# Mutating a nanobody against small ribosomal subunit protein uS10

Target, uS10: MATKKIRIRLKAYEHRILDAAAEKIVETAKRTNAEVSGPIPLPTDRSVYTVIRATHKYKDSREQFEMRTHKRLIDIIEPTQKTVDSLMKLDLPSGVNIEIKL

Starting nanobody binder, numbered sequentially along the chain: EVQLVESGGGVVQPGRSLRLSCAASGFTLSSYAMHWVRQAPGKGLEWIGNIRRSGSTWYNPSLKSLVTISRDDSTNTLYLQMNSLRAEDTAIYYCARDKDPEWVSIGKNLDLDSWGKGTLVTVSS

Predicted starting complex, target first:
């Protein structure tokens, strides 16, 4: 494995569970003797949804909902095979997506 | 239209090997990370491994010695080779496409955008 760096992107709708997941990843990397850069916050994605009631005839009956996707970036420098295996086994909170770029 | 069709499942004796196929249409298989996932009866989804655009693979450490993922770009087909099958390997096996060509999903909380219907493997004496 000629992997020099693993770049990890975490996504969640709640920043609290996202930060907890980031801590687990950092701890896992350090425990396996890999160096860590981050976590670094990335721009939050924002989605706004408008719900219009089918029978309403006046303005101001609309409801708006906002969903924000929080993101964190973590680089793991010179990961070992144990680091990679540990990341594959990691049990993160429901609602956190983890993605890797090499 | 993106489609993934698994095949090669069936009843197999313990200790034997089995190769599953996943035929892809509507996209180029080698342009995405592709995953194998299984679900044993009454259990949740278990990630088996992936093959990335480069052809490199990552496996669930619990299964690493028992499985091999490969693909044939000329036939747009993904494969799962399973060896030394045991009764606990009885499951429905799915292939799935990752949603992003550059970022690869890992771990328990997979967010995959296209799934096959699955193929049943039953390991029984």
């Amino acid at each position: 494995m000629a992997t020099k760096k693993i770049r990890i992107r975490l996504k969640a709708y709640e920043h609290r569970i996202l930060d907890a997941a980031a801590e687990k990843i950092v701890e896992t990397a350090k425990r396996t003797n890999a160096e860590v850069s981050g976590p670094i916050p990335l721009p939050t994605d924002r989605s706004v949804y408008t719900v219009i009631r089918a029978t309403h005839k006046y303005k101001d009956s609309r409801e708006q909902f906002e969903m924000r996707t929080h993101k964190r970036l973590i680089d793991i420098i010179e990961p070992t095979q144990k680091t990679v295996d540990s990341l594959m086994k990691l049990d993160l909170p429901s609602g956190v997506n983890i993605e890797i770029k090499l | 239209e993106v489609q993934l069709v698994e095949s090669g499942g069936g009843v197999v004796q313990p200790g034997r090997s089995l190769r599953l196929s996943c035929a892809a249409s509507g996209f180029t298989l080698s342009s995405y990370a592709m995953h194998w996932v299984r679900q044993a009866p009454g259990k949740g989804l278990e990630w088996i491994g992936n093959i990335r655009r480069s052809g490199s693979t990552w496996y669930n450490p619990s299964l690493k010695s028992l499985v091999t993922i490969s693909r044939d770009d000329s036939t747009n087909t993904l494969y799962l080779q399973m060896n030394s099958l045991r009764a606990e390997d009885t499951a429905i096996y799915y292939c799935a496409r990752d949603k992003d060509p550059e970022w690869v999903s890992i771990g328990k909380n997979l967010d995959l955008d296209s799934w096959g219907k699955g193929t049943l493997v039953t390991v029984s004496s």

All structures and effects described here were computed predictions, not measurements.

## 1. W58F

The mutant W58F was classified as strongly reducing predicted affinity against the starting design, which served as the first reference. In the binder's CDR2, W58 had rested against target V84, M88, I100 and L102. With phenylalanine, the complex could not be modelled reliably. The smaller ring may have been unable to span this hydrophobic patch between helix and strand.

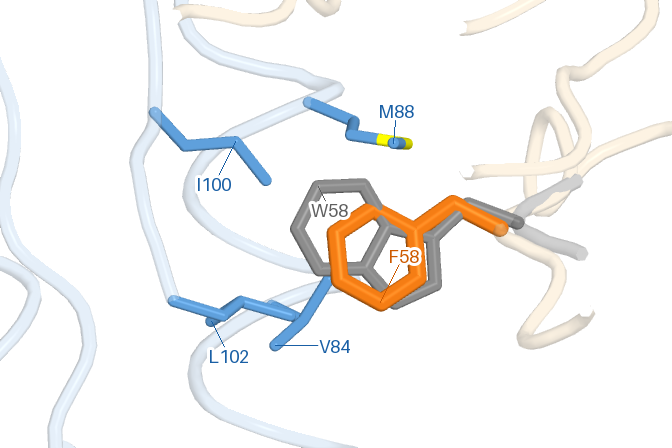
W58F, with the old side chain in gray, the new one in orange and target V84, M88, I100 and L102 in blue. Dashes in these pictures mark polar contacts in a single prediction; some don't hold up in repeat predictions, and the text doesn't count them.

## 2. N109I

In the modelled complex, the N109I variant bound far less favorably than the reference. Binder N109, in CDR3, had hydrogen-bonded to the target backbone at L92, P93 and V96. Isoleucine has no polar side-chain group to make such bonds, which may explain why no dependable binding mode emerged.

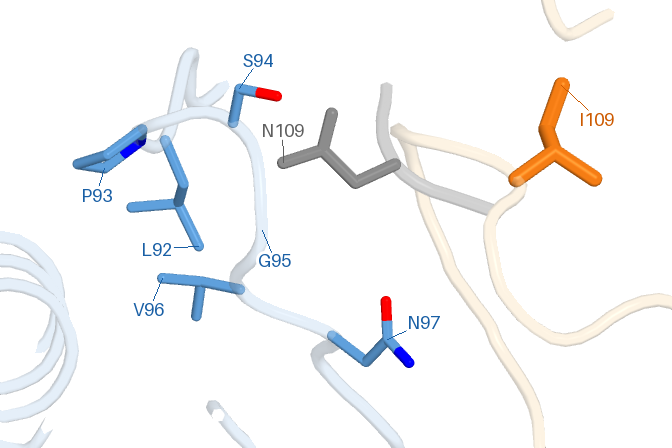
N109I laid onto the earlier design's pose, beside target residues L92 through N97.

## 3. W103L

Relative to the reference, W103L was predicted to bind much worse. The binder's CDR3 tryptophan had lain across target strand residues R7, R9, E99, I100 and K101. A broad indole suits the long aliphatic stems of charged side chains. Leucine probably covered too little of that surface, and the mutant's placement was uncertain.

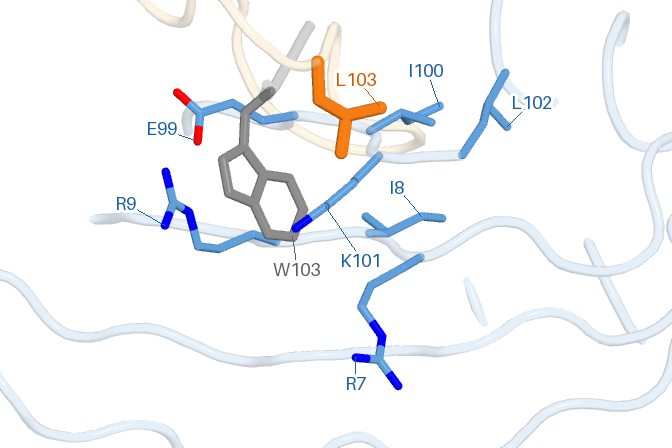
W103L superposed on the earlier design's pose, with target R7, R9, E99, I100 and K101.

## 4. I106N

Predicted binding with I106N worsened sharply. In CDR3, binder I106 had contacted target M88, I98 and I100 while its backbone hydrogen-bonded to that of I98. The mutant gave no trustworthy complex, plausibly because a polar amide is costly to bury among hydrophobic side chains.

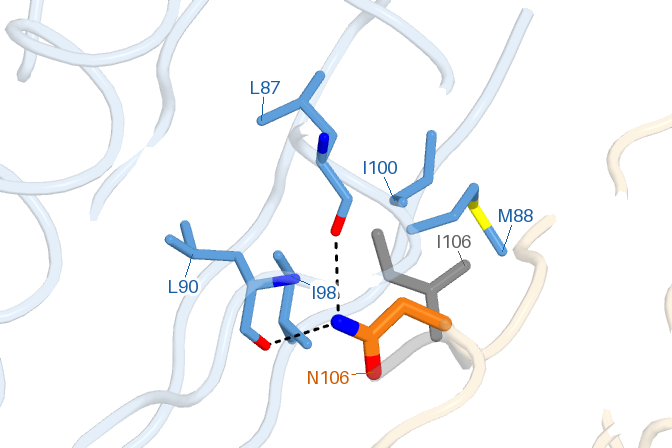
I106N among target L87, M88, L90, I98 and I100.

## 5. G107F

The G107F variant was dropped, with far weaker predicted binding. Binder G107, in CDR3, had only grazed target M88, and the mutant could not be placed with confidence. So little contact did not explain the loss, although the loop may have needed glycine's small size or backbone freedom.

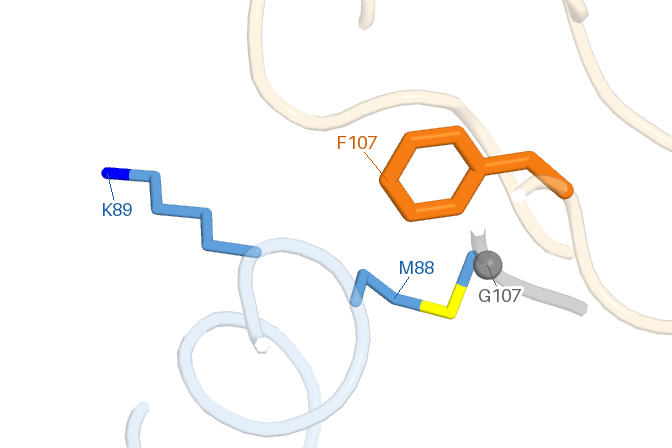
G107F near target M88 and K89.

## 6. Y59F, D98N and D111S

The mutant carrying Y59F, D98N and D111S was classified as enhancing predicted affinity and became the reference. Binder position 59, in CDR2, brushed target M88 before and after. In CDR3, position 98 still made no lasting contact, while S111 lightly touched target E99 as well as the N97 that D111 had reached.

Elsewhere, binder N109 exchanged a hydrogen bond to the backbone of target P93 for one to S94, and binder P61 lost its packing against target D85. Removing two negative charges may have eased the approach to target E99, but no single mutation could be credited.

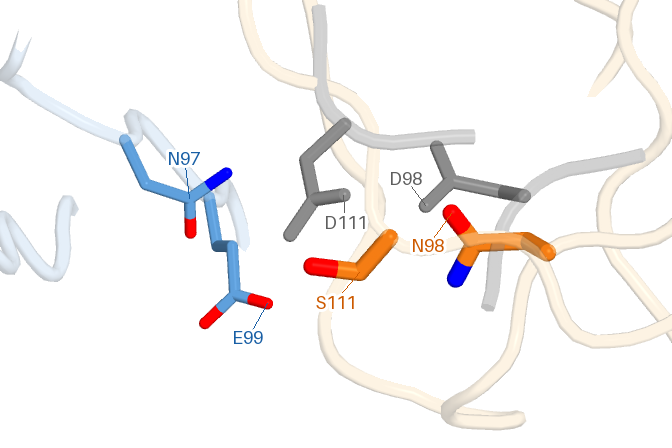
D111S and D98N with target N97 and E99.

## 7. E102G

When modelled with the target, the E102G variant bound much less favorably than the reference. Binder E102, in CDR3, had leaned on target K101 and formed a salt bridge with it. Glycine kept only faint contact with target I100 and K101, and binder N109 lost its bond to target S94. The missing charge pair was the likeliest cause.

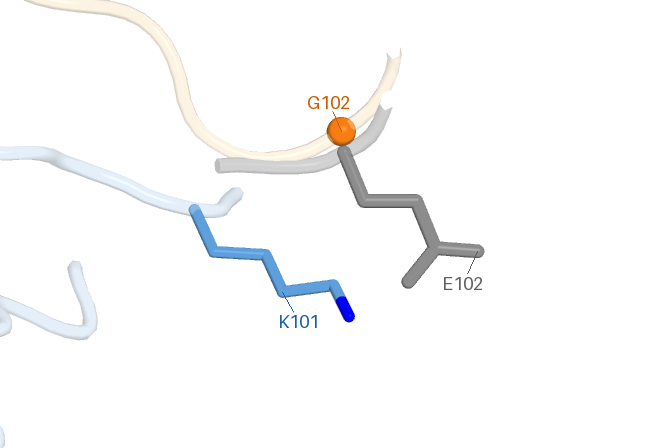
E102G beside target K101.

## 8. I106P

Compared with the reference, I106P was expected to bind far worse. The CDR3 isoleucine had supplied both hydrophobic packing and a backbone hydrogen bond with target I98, whereas the mutant had no convincing position on the target. Proline lacks an amide hydrogen and restricts the backbone, so it could have disrupted both roles.

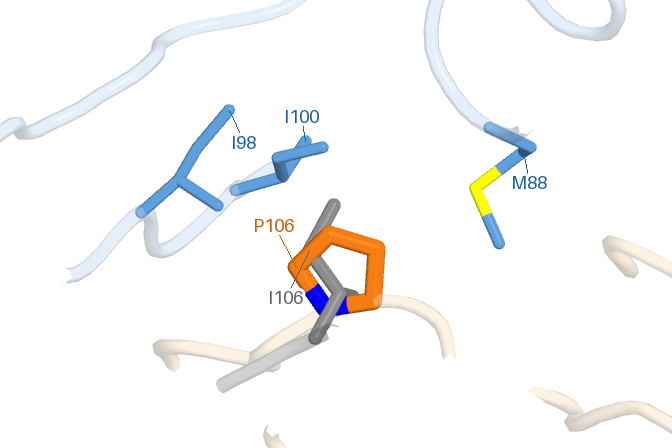
I106P with target M88, I98 and I100.

## 9. R52S, D100E and I106V

Computed binding with R52S, D100E and I106V worsened. In CDR2, S52 gave up the arginine's contact with target L102. In CDR3, E100 formed a salt bridge with target R9, which D100 had only skimmed, but also came near the like-charged target E99. Binder V106 kept the isoleucine's packing partners and backbone bond, and W58 gained contact with target I6.

The lost arginine contact, the repulsion or valine's smaller volume might have outweighed the gains, but this mutant could not separate them.

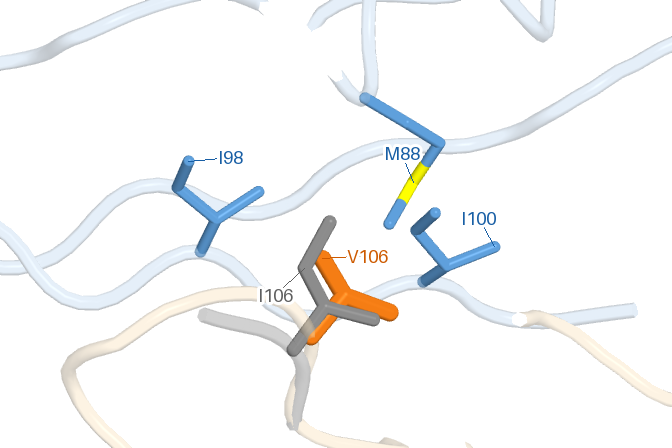
I106V against target M88, I98 and I100.

## 10. S56G

The S56G variant was predicted to bind better and was kept as the new reference. Neither serine nor glycine at this CDR2 position touched the target consistently, so the contacts did not explain the gain. Glycine may have let the loop adopt its bound shape more easily.

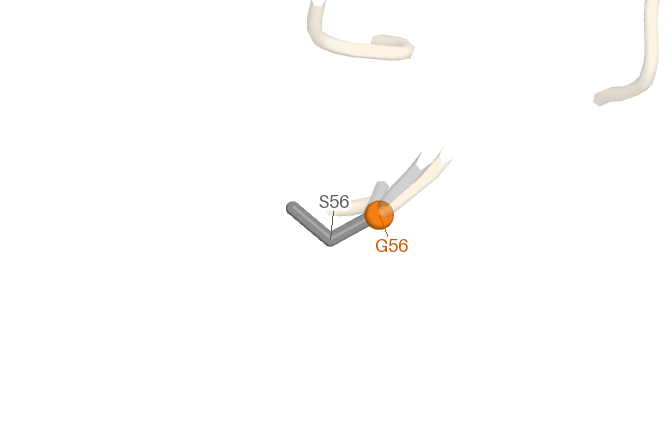
S56G, with no target residue close enough to be drawn.

## 11. R52K

The mutant R52K fell into the affinity-reducing class, with a large predicted loss. Lysine preserved the charge of this CDR2 position and its contact with target L102, but binder W58 lost its own packing against L102. Arginine's flat guanidinium group may have helped to position the tryptophan, although this small change in contacts hardly accounted for so large an effect.

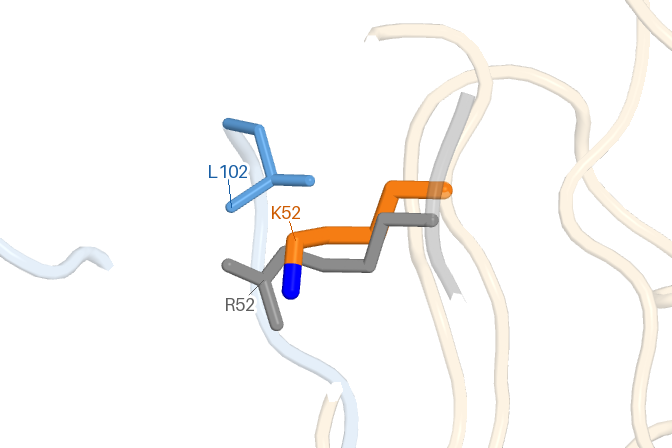
R52K next to target L102.

## 12. V104L, K108P and N109E

In the computed complex, the variant with V104L, K108P and N109E bound less favorably than the reference. All three mutations lay in CDR3. Binder L104 retained the backbone hydrogen bond with target I100, while P108 traded a salt bridge to target D91 for packing against L92. At binder position 109, packing and hydrogen bonding shifted from target S94 and V96 to G95, and the backbone bond to N97 remained.

Binder E102 and W103 also lost packing against target K101 and I8, respectively. The broken salt bridge or a stiffened loop may have contributed, but neither was tested alone.

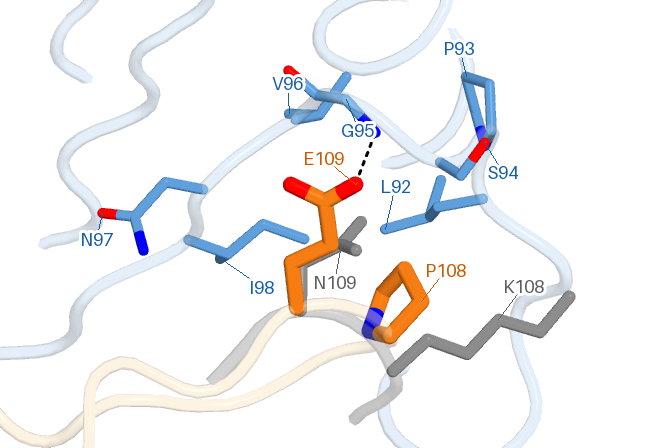
N109E and K108P along target residues L92 through I98.

## 13. W103I

Relative to the reference, W103I was predicted to bind far more weakly. Binder W103 had covered target R7 through R9 and E99 through K101, and without it no reliable complex was found. As with leucine, a branched aliphatic side chain seemed a poor substitute for a flat ring system spanning two strands.

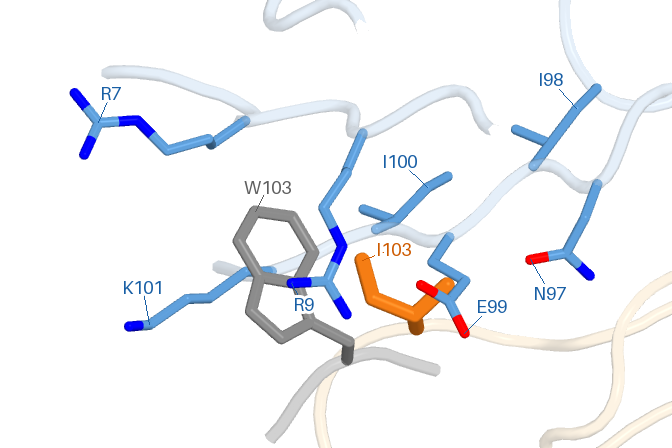
W103I overlaid on the earlier design's pose, with target R7, R9 and N97 through K101.

## 14. E102D, W103D and N109Y

Modelled binding with E102D, W103D and N109Y deteriorated greatly, and the binder's orientation became uncertain. These CDR3 mutations shortened the salt-bridge partner of target K101, replaced the indole with a small acid, and put a bulky ring where asparagine had bonded to target S94 and V96. Given the earlier mutants, losing W103 might have sufficed, but the individual effects were unresolved.

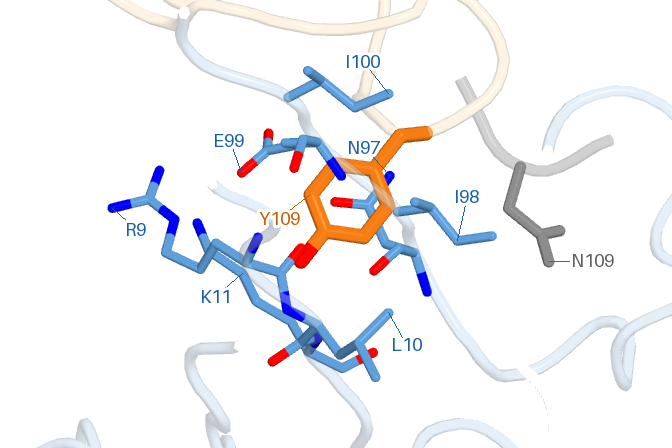
N109Y laid onto the earlier design's pose, near target R9 through K11 and N97 through I100.

## 15. V104F

The V104F variant was retained as the reference, with better predicted binding. In CDR3, F104 kept valine's backbone hydrogen bond with target I100 and added packing against target I100 and L102. The aromatic ring probably reached hydrophobic surface that valine had left uncovered.

Nearby, binder I106 shifted its packing from target I98 to L87, binder K108 settled against target D91, and binder D100 approached the like-charged target E99. Binder E102 and W103 lost packing against target K101 and I8, respectively.

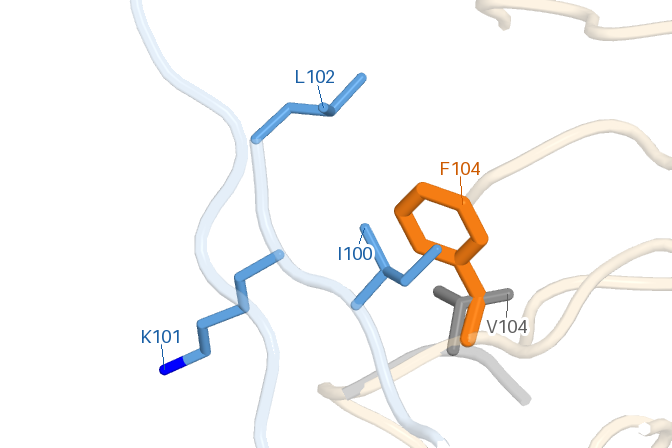
V104F beside target I100, K101 and L102.

## 16. W103P, F104Y and N109V

The mutant combining W103P, F104Y and N109V was classified as greatly reducing predicted affinity. Within CDR3, it removed the indole from the target strands, added a hydroxyl to the ring contacting target I100 and L102, and eliminated the amide then bonded to the backbone of target L90 and L92. No credible binding geometry resulted. Any of these changes could have contributed, so tyrosine itself could not be judged.

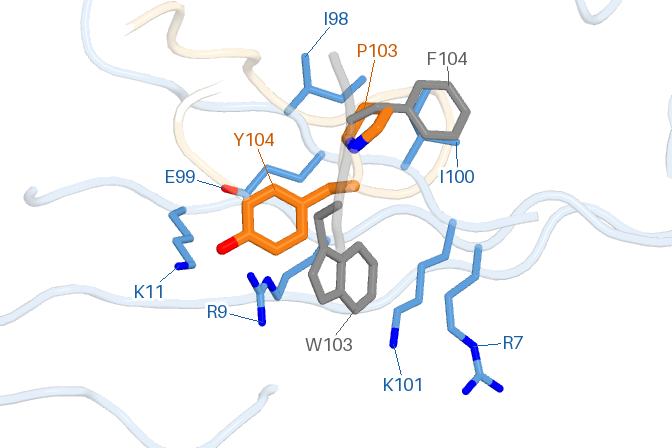
W103P and F104Y superposed on the earlier design's pose, with target R7, R9, K11 and I98 through K101.

## 17. R52G, D100G and N109L

In calculations on the complex, the variant with R52G, D100G and N109L bound far less favorably than the reference. Binder R52 in CDR2 had by then only brushed target L102. In CDR3, D100 had formed a salt bridge with target R9, and N109 had bonded to the backbone of target L90 and L92. Losing these polar interactions, perhaps with added flexibility from two glycines, may explain why the mutant had no well-defined placement.

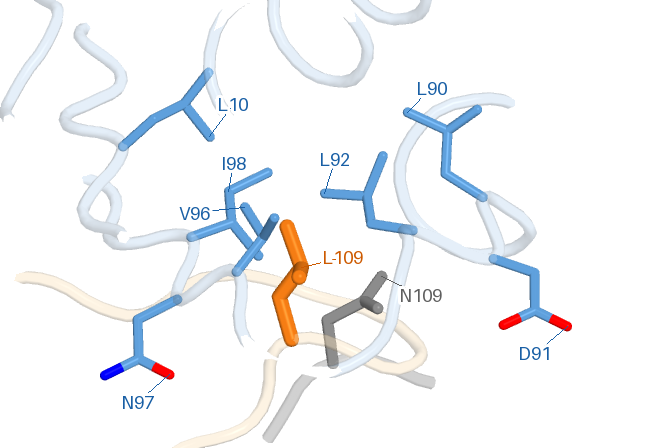
N109L overlaid on the earlier design's pose, with target L90 through L92 and V96 through I98.

## 18. D100Y

Against the reference, D100Y was expected to bind much worse. Tyrosine at this CDR3 position lay against target E99 and removed a like-charge pairing, but forfeited the salt bridge to target R9. Binder P61, I106 and K108 lost packing against target D85, L87 and D91, respectively, although N109 gained a bond to the backbone of target V96. The salt bridge and wider packing apparently mattered more than relief of the repulsion.

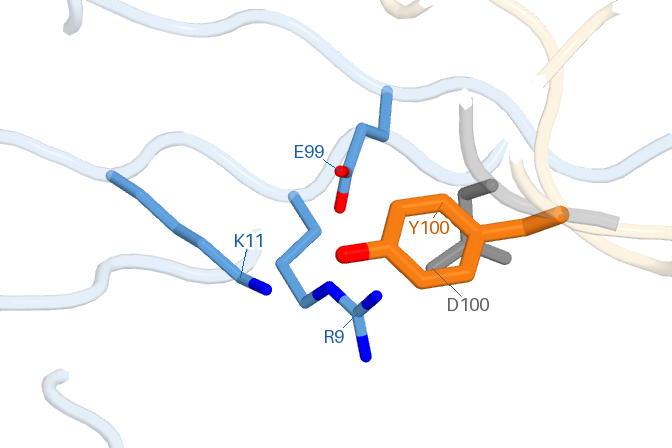
D100Y with target R9, K11 and E99.

## The final design

The best design was the reference established by mutant 15: EVQLVESGGGVVQPGRSLRLSCAASGFTLSSYAMHWVRQAPGKGLEWIGNIRRSGGTWFNPSLKSLVTISRDDSTNTLYLQMNSLRAEDTAIYYCARNKDPEWFSIGKNLSLDSWGKGTLVTVSS

It carried S56G, Y59F, D98N, V104F and D111S. Its interface was modelled with confidence, and its predicted binding was far better than that of the starting nanobody.

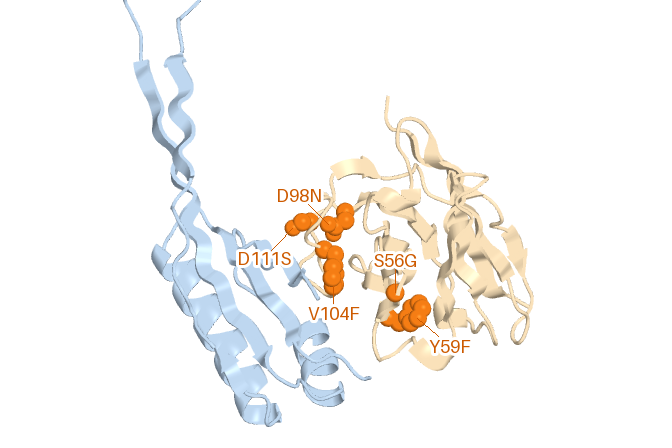
The whole final complex, with the target in pale blue, the binder in pale orange and the side chains that differ from the start as orange spheres.

## What uS10 wants from a binder

The predictions favored large nonpolar side chains over the target's hydrophobic patch around M88, I100 and L102. The binder supplied W58, F104 and I106, supported by framework W47 and P61, with the backbone at position 104 bonded to target I100. On the adjoining strands, tryptophan at binder position 103 was preferred to both aliphatic replacements.

Around this core, the predictions favored acids at binder positions 100 and 102, facing target R9 and K101, and asparagine at 109 to bond with the target's loop backbone. Arginine at binder position 52 and glycine at 56 and 107 were also preferred despite little or no direct contact, as were F59, N98 and S111 taken together.

The changes to avoid, according to the predictions, were shrinking W58 or W103, placing a polar residue or proline at 106, adding bulk at 107, and giving up the binder's salt bridges or the hydrogen-bonding amide of N109.